The target is the GcrA cell cycle regulator from Acetobacter, possibly just one domain of it: MSRRNEWTPEDDSAVAAGVLSGRTAREIGEGIGRTHRAVSVRITHLRKAGSIPKVNITSAEIAAQEAVEERKRWKRAKKRAFADKCRLDAKGPSYAARMLGCSVREVRELLAECRKLKEQDAWKDKRTRSCSRCHKVFTTPHKCRFLCDSCNSYASSMGW

The starting design is a 94-residue minibinder: KFDFDDILDDLSIAIDILLDDNEDLQVPLTRKIRRIRRQEGDDGNSEDRISYIVQSFKALFSAIASNLPSKQRRRVQSVFSTPLSALYDEKDKK

Folding the sequences together gives this model.
């Protein structure tokens, strides 16, 4: 008898695809010429190796879970933007809390997140400059900053 | 100074957020909000315009709230009453 009992990468790929498509071990085995028992044992090995998820979950279920998480992030982003709009319009946190149906504490958390995200975005575009006064090289996220920290502090103390 | 366009913008955003949280709502809010804005721009009398906007908000609230459980109804009521309170305070300054 031949050495046809060895598992090939093609067979492993077919098993993984079948599991993620929601197929049974019998259905997978029919497609690759293996018994459902052999397929079940191989599925266990592939899960231990990390080639497929340890839980019985399909690619469609994974995509659904990711869509739910993305929707939650999008909903919170809308709330952050509204809280920041209310702050910029000087309407106060109580107004934003009533409109959002949440507490003033939640509004303040949304605003803290908004500041953190704005700071992160500013540092993506950080730039290297020579100080206009002392000529030392420094970095800044601000488009209109042309003095290093110490020269900027000096100018402020002189009333300029 | 009281700004109707700013109030309608805030209401539109808050209703959008409310709809995201409550997928069961079946009200075509975009059309109703557009109708409110169109009537506001053409009104020559500020008292009639305020009355029309208040009635339009009440009708929109009734359409959204009519089939909601009491907890969600209170949230919708809070969303709508906040701009109406601002309108009320503006009328009291006459």
């Amino acid at each position: 008898m031949s050495r046809r009992n060895e598992w090939t990468p093609e067979d492993d790929s077919a098993v993984a695809a079948g599991v993620l498509s929601g197929r049974t071990a019998r259905e997978i085995g029919e497609g690759i010429g293996r018994t459902h028992r052999a397929v079940s044992v191989r599925i266990t090995h592939l899960r231990k190796a990390g080639s497929i998820p340890k839980v019985n979950i399909t690619s469609a279920e994974i995509a659904a879970q990711e869509a739910v998480e993305e929707r939650k992030r999008w909903k919170r982003a809308k709330k952050r933007a509204f809280a920041d709009k209310c702050r910029l319009d000087a309407k106060g946190p109580s107004y934003a809390a009533r409109m959002l149906g949440c507490s003033v504490r939640e509004v303040r958390e949304l605003l803290a997140e908004c500041r953190k995200l704005k700071e992160q975005d500013a540092w993506k575009d950080k730039r290297t400059r020579s100080c206009s006064r002392c000529h030392k090289v420094f970095t800044t996220p601000h488009k209109c900053r042309f003095l290093c920290d110490s020269c900027n502090s000096y100018a402020s103390s002189m009333g300029w | 100074k009281f700004d109707f366009d700013d109030i309608l913008d805030d209401l539109s955003i808050a209703i959008d957020i409310l709809l995201d949280d409550n997928e069961d709502l079946q009200v075509p809010l975009t059309r109703k909000i557009r109708r409110i804005r169109r009537q506001e721009g053409d009104d020559g009398n500020s008292e009639d315009r305020i009355s029309y906007i208040v009635q339009s908000f009440k009708a929109l609230f009734s359409a959204i709230a009519s089939n909601l459980p009491s907890k969600q109804r209170r949230r919708v009521q809070s969303v709508f009453s906040t701009p109406l309170s601002a309108l009320y305070d503006e009328k009291d300054k006459k």

The site is a mostly helical surface where target Phe82, Tyr95, Met99 and Leu100 form a hydrophobic patch amid lysines and arginines. Binder helix 1 lays Ile13 and Ile17 against the patch, with acidic side chains reaching for the lysines, while helix 4 covers target Tyr95 to Gly101.

All structures and binding effects here come from computation rather than experiment. Each mutant is built on the best design so far and compared with it, and its mutations are kept only if it ranks better.

## Mutant 1

With p.Asp16Glu and p.Ile50Val, the design ranks worse. Binder Glu16 keeps the salt bridge to target Lys78, but binder Asp20 loses its own, perhaps through competition. Binder position 50, in helix 3, makes no steady target contact, though an effect on the fold cannot be excluded.

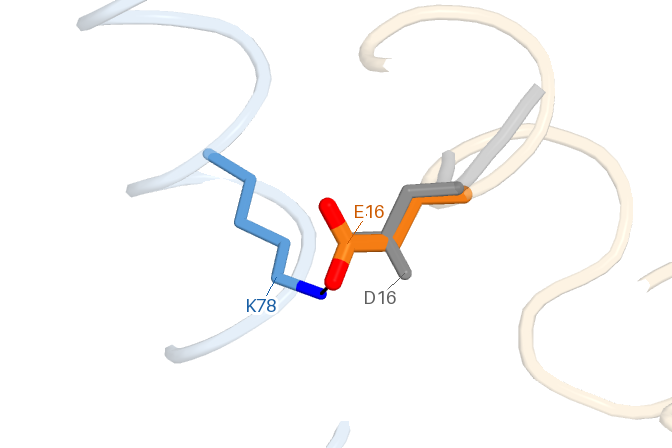
Position 16 with p.Asp16Glu beside target Lys78, with the old side chain gray, the new one orange and target residues blue. Dashes in these pictures mark polar contacts in a single prediction; some don't hold up in repeat predictions, and the text doesn't count them.

## Mutant 2

Combining p.Asp10His and p.Asp20Ser makes the modelled interaction far weaker. Binder Asp10 pairs with target Lys85 and Lys91, and Asp20, in the loop after helix 1, with target Lys78. Removing both charges may be too costly, but the mutant has no reliable pose to confirm this.

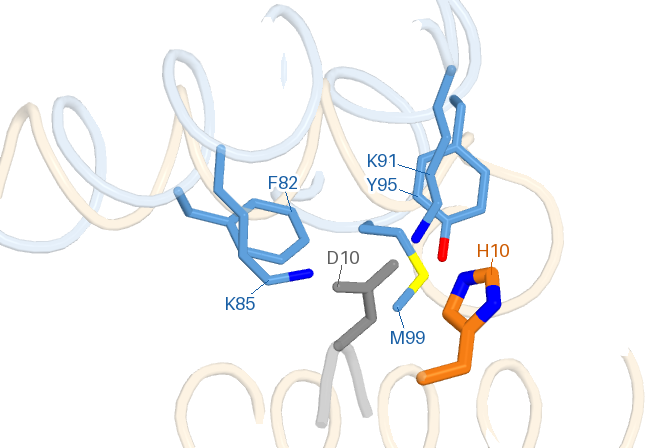
The p.Asp10His mutation, overlaid on the earlier pose, near target Phe82, Lys85, Lys91 and Tyr95.

## Mutant 3

The pair p.Asp6Lys and p.Ser78Gln is expected to hurt. Binder Asp6 forms salt bridges with target Lys85 and Lys91, which a lysine would plausibly repel. Binder Ser78, in helix 4, hydrogen-bonds to the backbone of target Arg98. Where the replacements sit is uncertain.

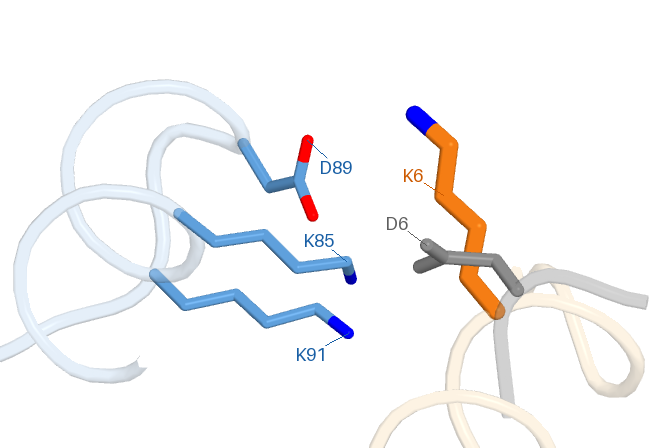
The p.Asp6Lys mutation beside target Lys85, Asp89 and Lys91.

## Mutant 4

A mutant carrying p.Glu23Pro and p.Ser78Asn is less likely to bind, by the model. Proline gives up binder Glu23's salt bridge to target Arg71 and may disturb helix 2, while asparagine could alter the hydrogen bond to target Arg98. Without a dependable pose, both remain guesses.

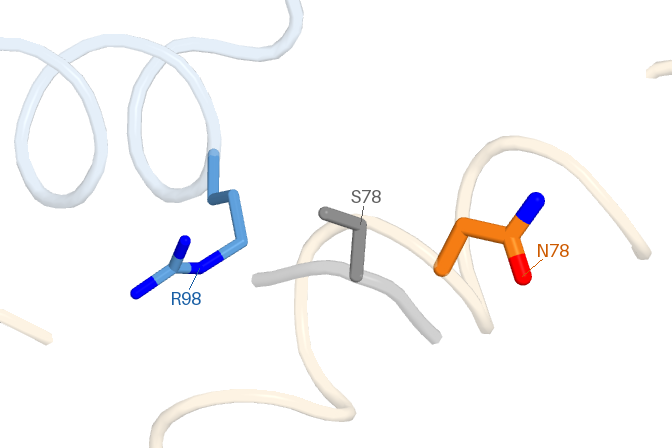
The p.Ser78Asn mutation next to target Arg98.

## Mutant 5

Here p.Asp6Lys comes with p.Asn67Ser, and the design ranks worse. The complex is poorly defined, but binder Asn67 is a loop residue without steady target contact, so suspicion falls on the charge reversal.

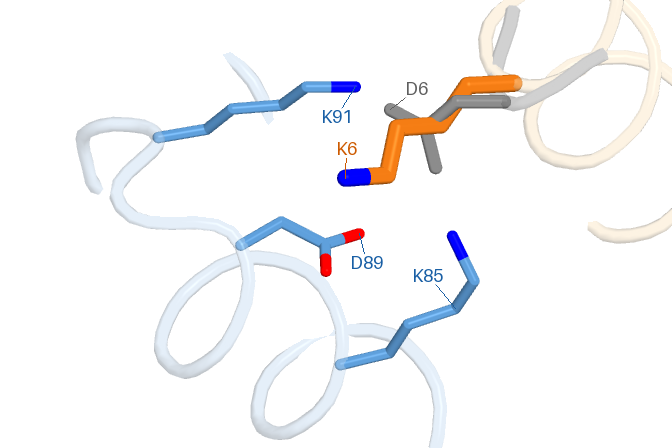
Target Lys85, Asp89 and Lys91 around p.Asp6Lys.

## Mutant 6

Together, p.Asp6Lys, p.Ile7Leu and p.Asp42Gln weaken the modelled interaction. Neither binder Ile7 nor Asp42 steadily engages the target, and the mutant cannot be placed reliably. Binder Lys6 is the common thread with mutants 3 and 5, though it is never tested alone.

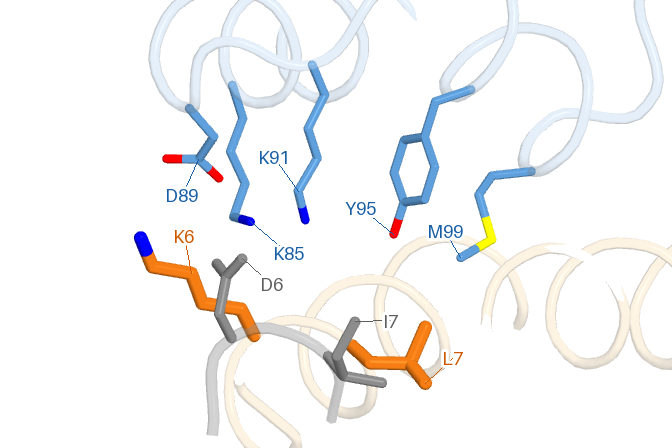
The p.Asp6Lys and p.Ile7Leu mutations with target Lys85, Asp89, Lys91, Tyr95 and Met99.

## Mutant 7

Introducing p.Asp20Gly and p.Glu23Asp is expected to hurt. Glycine removes the charge that pairs with target Lys78 and may loosen the loop, while the shorter acid may struggle to reach target Arg71. The prediction is too uncertain to show the new contacts.

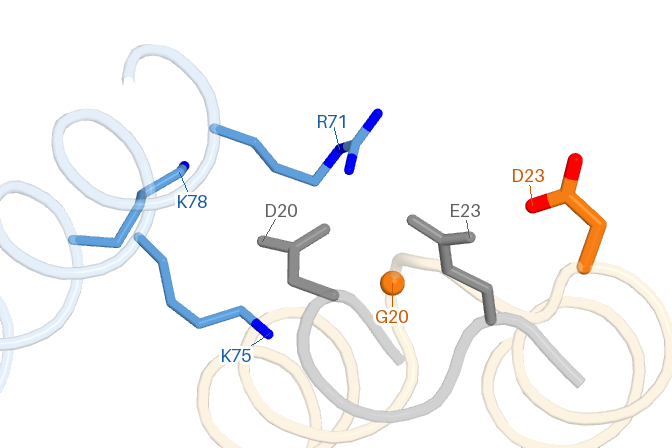
The p.Asp20Gly and p.Glu23Asp mutations near target Arg71, Lys75 and Lys78.

## Mutant 8

With p.Ile17His and p.Thr82Asn, the design ranks far worse. Binder Ile17 rests against target Lys78, Lys79 and Leu100, and binder Thr82 against target Tyr95 and Met99. No trustworthy pose emerges, but more polar side chains probably suit this greasy surface poorly.

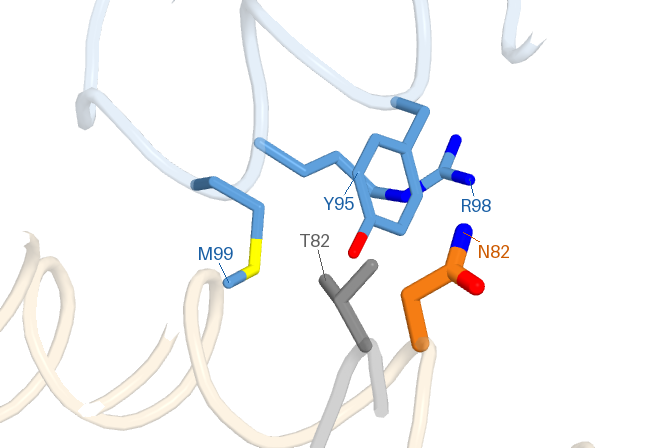
The p.Thr82Asn mutation, overlaid on the earlier pose, with target Tyr95, Arg98 and Met99.

## Mutant 9

After p.Ile13Met and p.Ser78Gln, the modelled interaction gets stronger. Binder Met13 keeps isoleucine's contacts with target Phe82 and Lys85 and also reaches Ala81, as a longer, flexible side chain might. Binder Gln78 lies against target Arg98 in place of serine's hydrogen bond, and binder Arg75 gains hydrogen bonds to the target backbone at Arg98 and Met99. Either mutation could be responsible, and both carry forward.

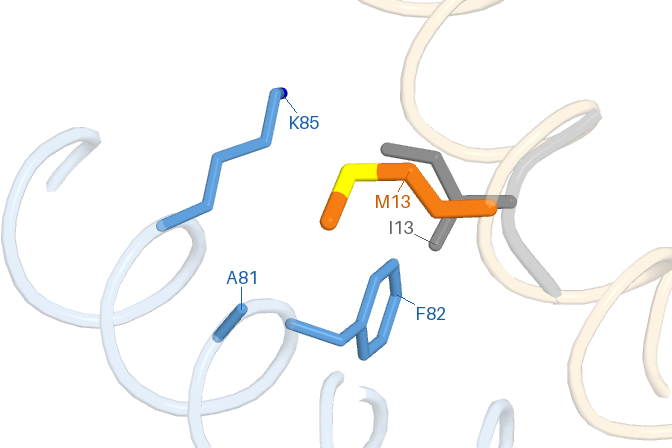
The p.Ile13Met mutation with target Ala81, Phe82 and Lys85.

## Mutant 10

Adding p.Leu18His and p.Arg49Lys makes binding more likely, by the model. Binder Leu18 has no steady target contact, whereas histidine hydrogen-bonds to the backbone of target Met99 and leans on Leu100. That may outweigh the loss of binder Arg75's recently gained hydrogen bonds. Binder position 49 stays out of the interface, so histidine is the likelier contributor. Both mutations are kept.

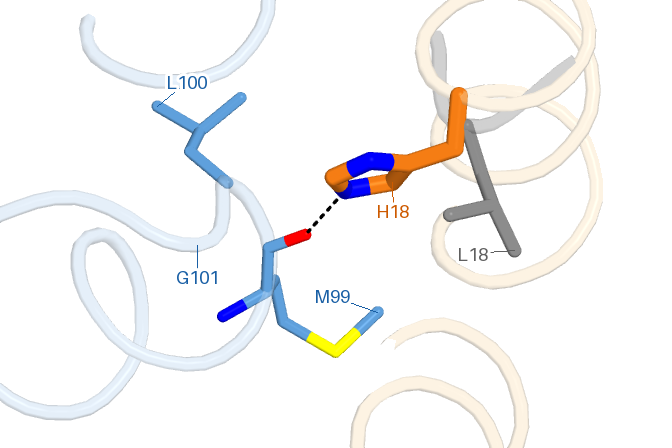
The p.Leu18His mutation beside target Met99, Leu100 and Gly101.

## Mutant 11

The combination of p.Asp10His, p.Asp16Glu and p.Phe80Ile ranks better. Binder Asp10, for all its salt bridges, sits close to the like charge of target Asp89. Histidine instead hydrogen-bonds to that aspartate, keeps the bond to target Tyr95, and nestles among Phe82, Lys85 and Lys91. Binder Asp9 now pairs with target Lys85, and binder Glu16 adds contact with target Trp74 while holding Lys78. Binder position 80 has no steady target contact.

All three carry forward. Two of them also appear in mutants 1 and 2, so those losses may reflect the partner mutations or the earlier background.

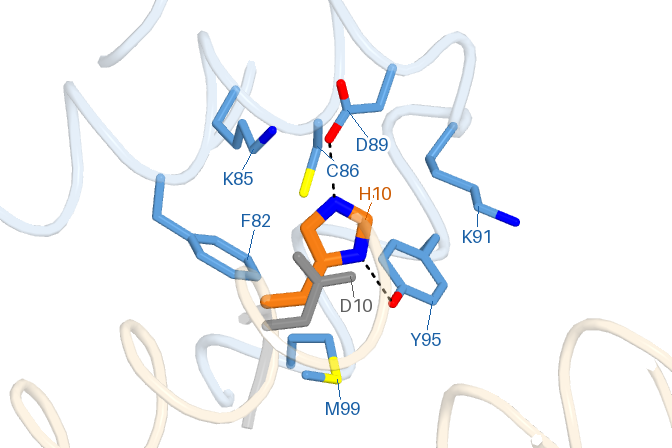
The p.Asp10His mutation among target Phe82, Lys85, Asp89, Lys91 and Tyr95.

## Mutant 12

With p.Asp9Thr and p.Ala86Glu, the modelled interaction gets far weaker. Binder Thr9 only grazes target Lys85, losing the salt bridge, which may matter especially now that binder position 10 is no longer acidic. In helix 4, Glu86 trades alanine's contact with target Tyr95 for a salt bridge to Arg98.

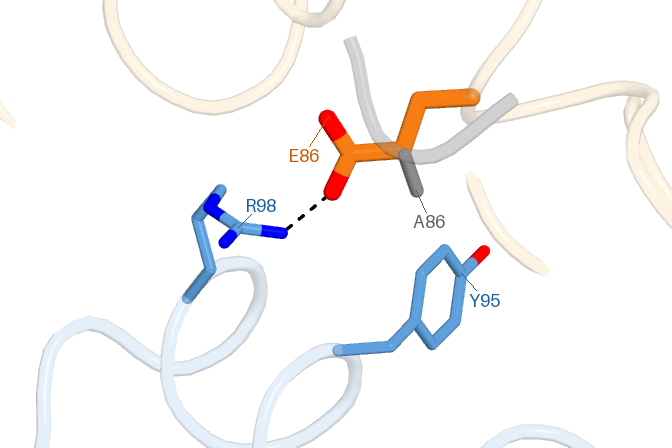
The p.Ala86Glu mutation near target Tyr95 and Arg98.

## Mutant 13

Pairing p.Ala86Glu with p.Lys93Arg leaves the ranking about the same, so neither is kept. Binder Glu86 touches target Tyr95 as alanine does, and binder position 93 stays clear of the interface. The glutamate looks tolerated, which points toward p.Asp9Thr as the trouble in mutant 12.

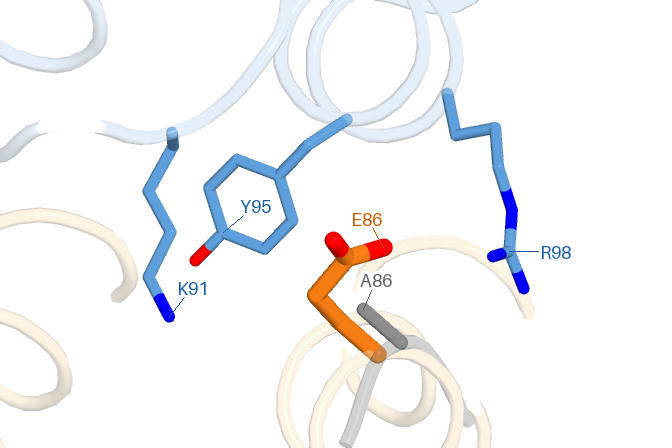
The p.Ala86Glu mutation with target Lys91, Tyr95 and Arg98.

## Mutant 14

When p.Val27Arg accompanies p.Ala86Glu, the design ranks worse. Binder Glu86 gains salt bridges to target Lys91 and Arg98, but the binder's own Asp89 loses its bridge to that arginine. Binder position 27 makes no steady target contact. The contacts do not clearly explain the drop; arginine may unsettle helix 2.

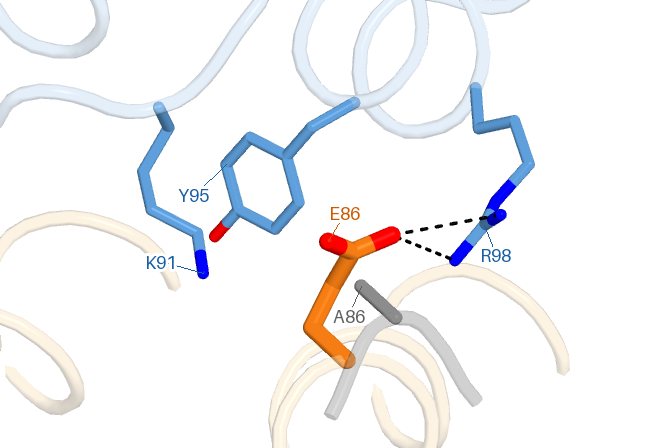
Target Lys91, Tyr95 and Arg98 around p.Ala86Glu.

## Mutant 15

The mutations p.Ala14Val and p.Pro83Ile are expected to hurt. Binder Val14 reaches target Met99 and Leu100 more fully than alanine, but binder Ile83 all but loses proline's contact with Met99. Binder Val79 and Thr82 also shed contacts, suggesting that the added bulk disturbs how helix 4 is seated.

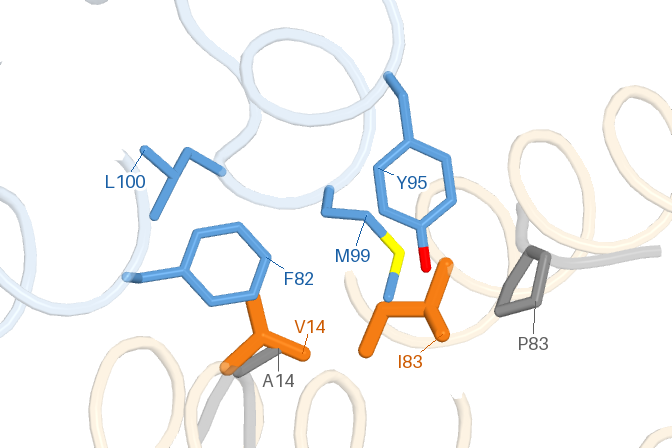
The p.Ala14Val and p.Pro83Ile mutations with target Phe82, Tyr95, Met99 and Leu100.

## Mutant 16

A design with p.Asp6Lys, p.Asp20Ser and p.Ala86Glu is far less likely to bind, by the model. Binder positions 6 and 20 lose their salt bridges to target Lys85 and Lys75 respectively, and the pose shifts. A new bridge from binder Glu86 to target Lys91 apparently cannot compensate.

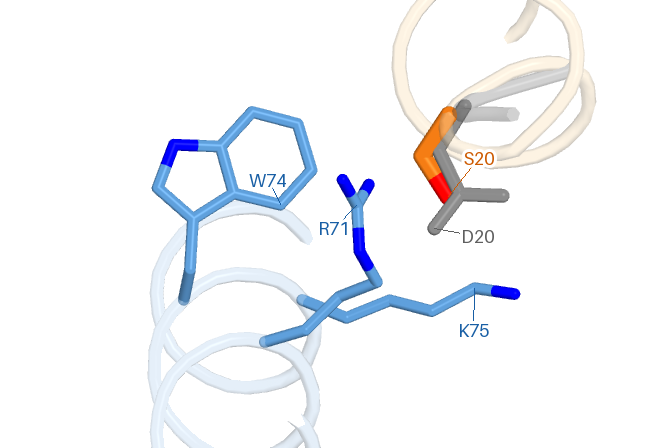
The p.Asp20Ser mutation near target Arg71, Trp74 and Lys75.

## Mutant 17

With p.Asp6Met and p.Leu11Phe, the mutant ranks far worse. Binder Met6 still touches target Asp89 but cannot pair with Lys85, and binder Phe11 loses leucine's glancing contact with target Met99. Binder His10 also slips off target Phe82. Lost charge, added bulk or both may be displacing helix 1.

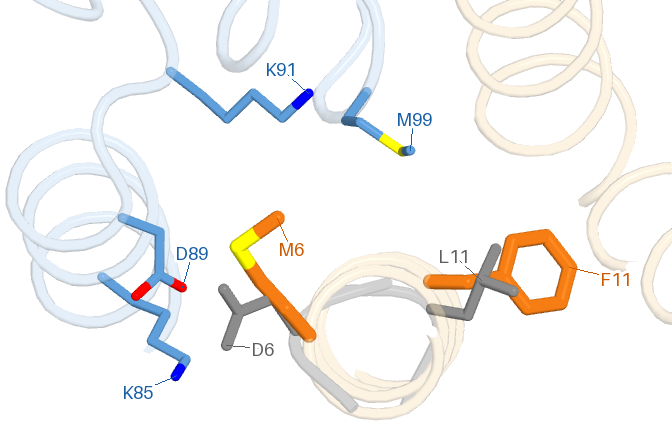
The p.Asp6Met and p.Leu11Phe mutations with target Lys85, Asp89, Lys91 and Met99.

## Mutant 18

Introducing p.Met13Trp and p.Thr82Phe greatly weakens the modelled interaction. Binder Trp13 keeps target Ala81 and Phe82 but loses Lys85, while the binder's new Phe82 leaves target Tyr95, Arg98 and Met99 for Gly101. Binder Asp6 loses its salt bridge too. One or both aromatic side chains are probably too large.

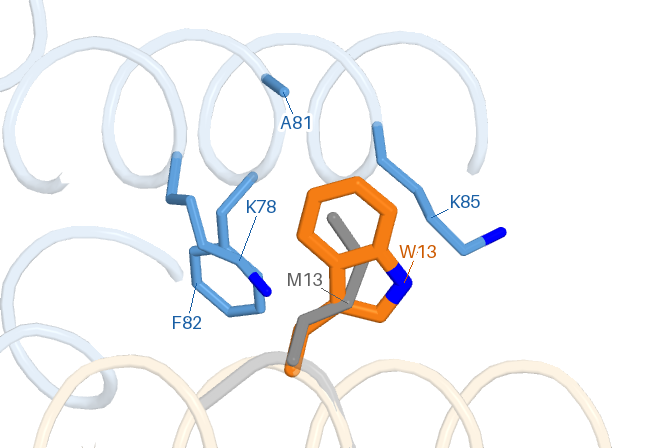
The p.Met13Trp mutation among target Lys78, Ala81, Phe82 and Lys85.

## The resulting design

The overall best is mutant 11, which ranks far better than the start and has a confidently predicted interface. It carries p.Asp10His, p.Ile13Met, p.Asp16Glu, p.Leu18His, p.Arg49Lys, p.Ser78Gln and p.Phe80Ile.

Its sequence is: KFDFDDILDHLSMAIEIHLDDNEDLQVPLTRKIRRIRRQEGDDGNSEDKISYIVQSFKALFSAIASNLPSKQRRRVQQVISTPLSALYDEKDKK

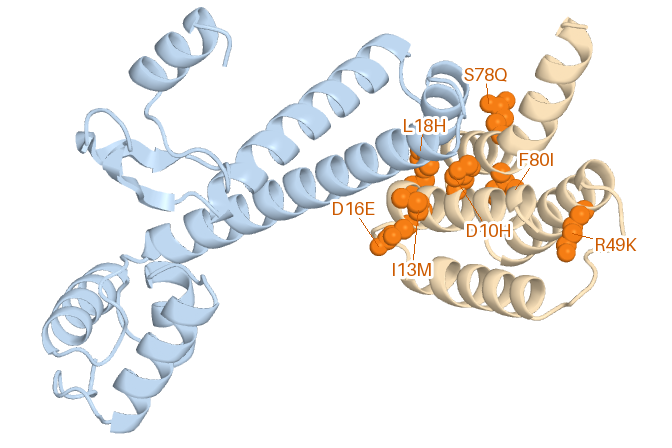
The whole final complex, with the target pale blue, the binder pale orange and side chains that differ from the start as orange spheres.

## What this target wants

The predictions favor a helix 1 with hydrophobic Met13 and Ile17 over target Phe82, flanked by side chains that both pack and hydrogen-bond: His10 toward target Asp89 and Tyr95, and His18 toward target Met99 and Leu100. Around these they favor acids, with binder Asp6 and Asp9 facing target Lys85, Glu16 facing target Lys78, and Asp20 facing target Lys75. On helix 4, compact Val79, Thr82, Pro83 and Ala86 cover target Tyr95 and Met99, and binder Asp89 pairs with target Arg98.

Because the mutations always come in groups, what to avoid is an inference. The predictions disfavor designs that remove the acids at binder positions 6, 9 or 20, make positions 17 and 82 more polar, enlarge 14 and 83 together, or crowd 13 and 82 with aromatic rings.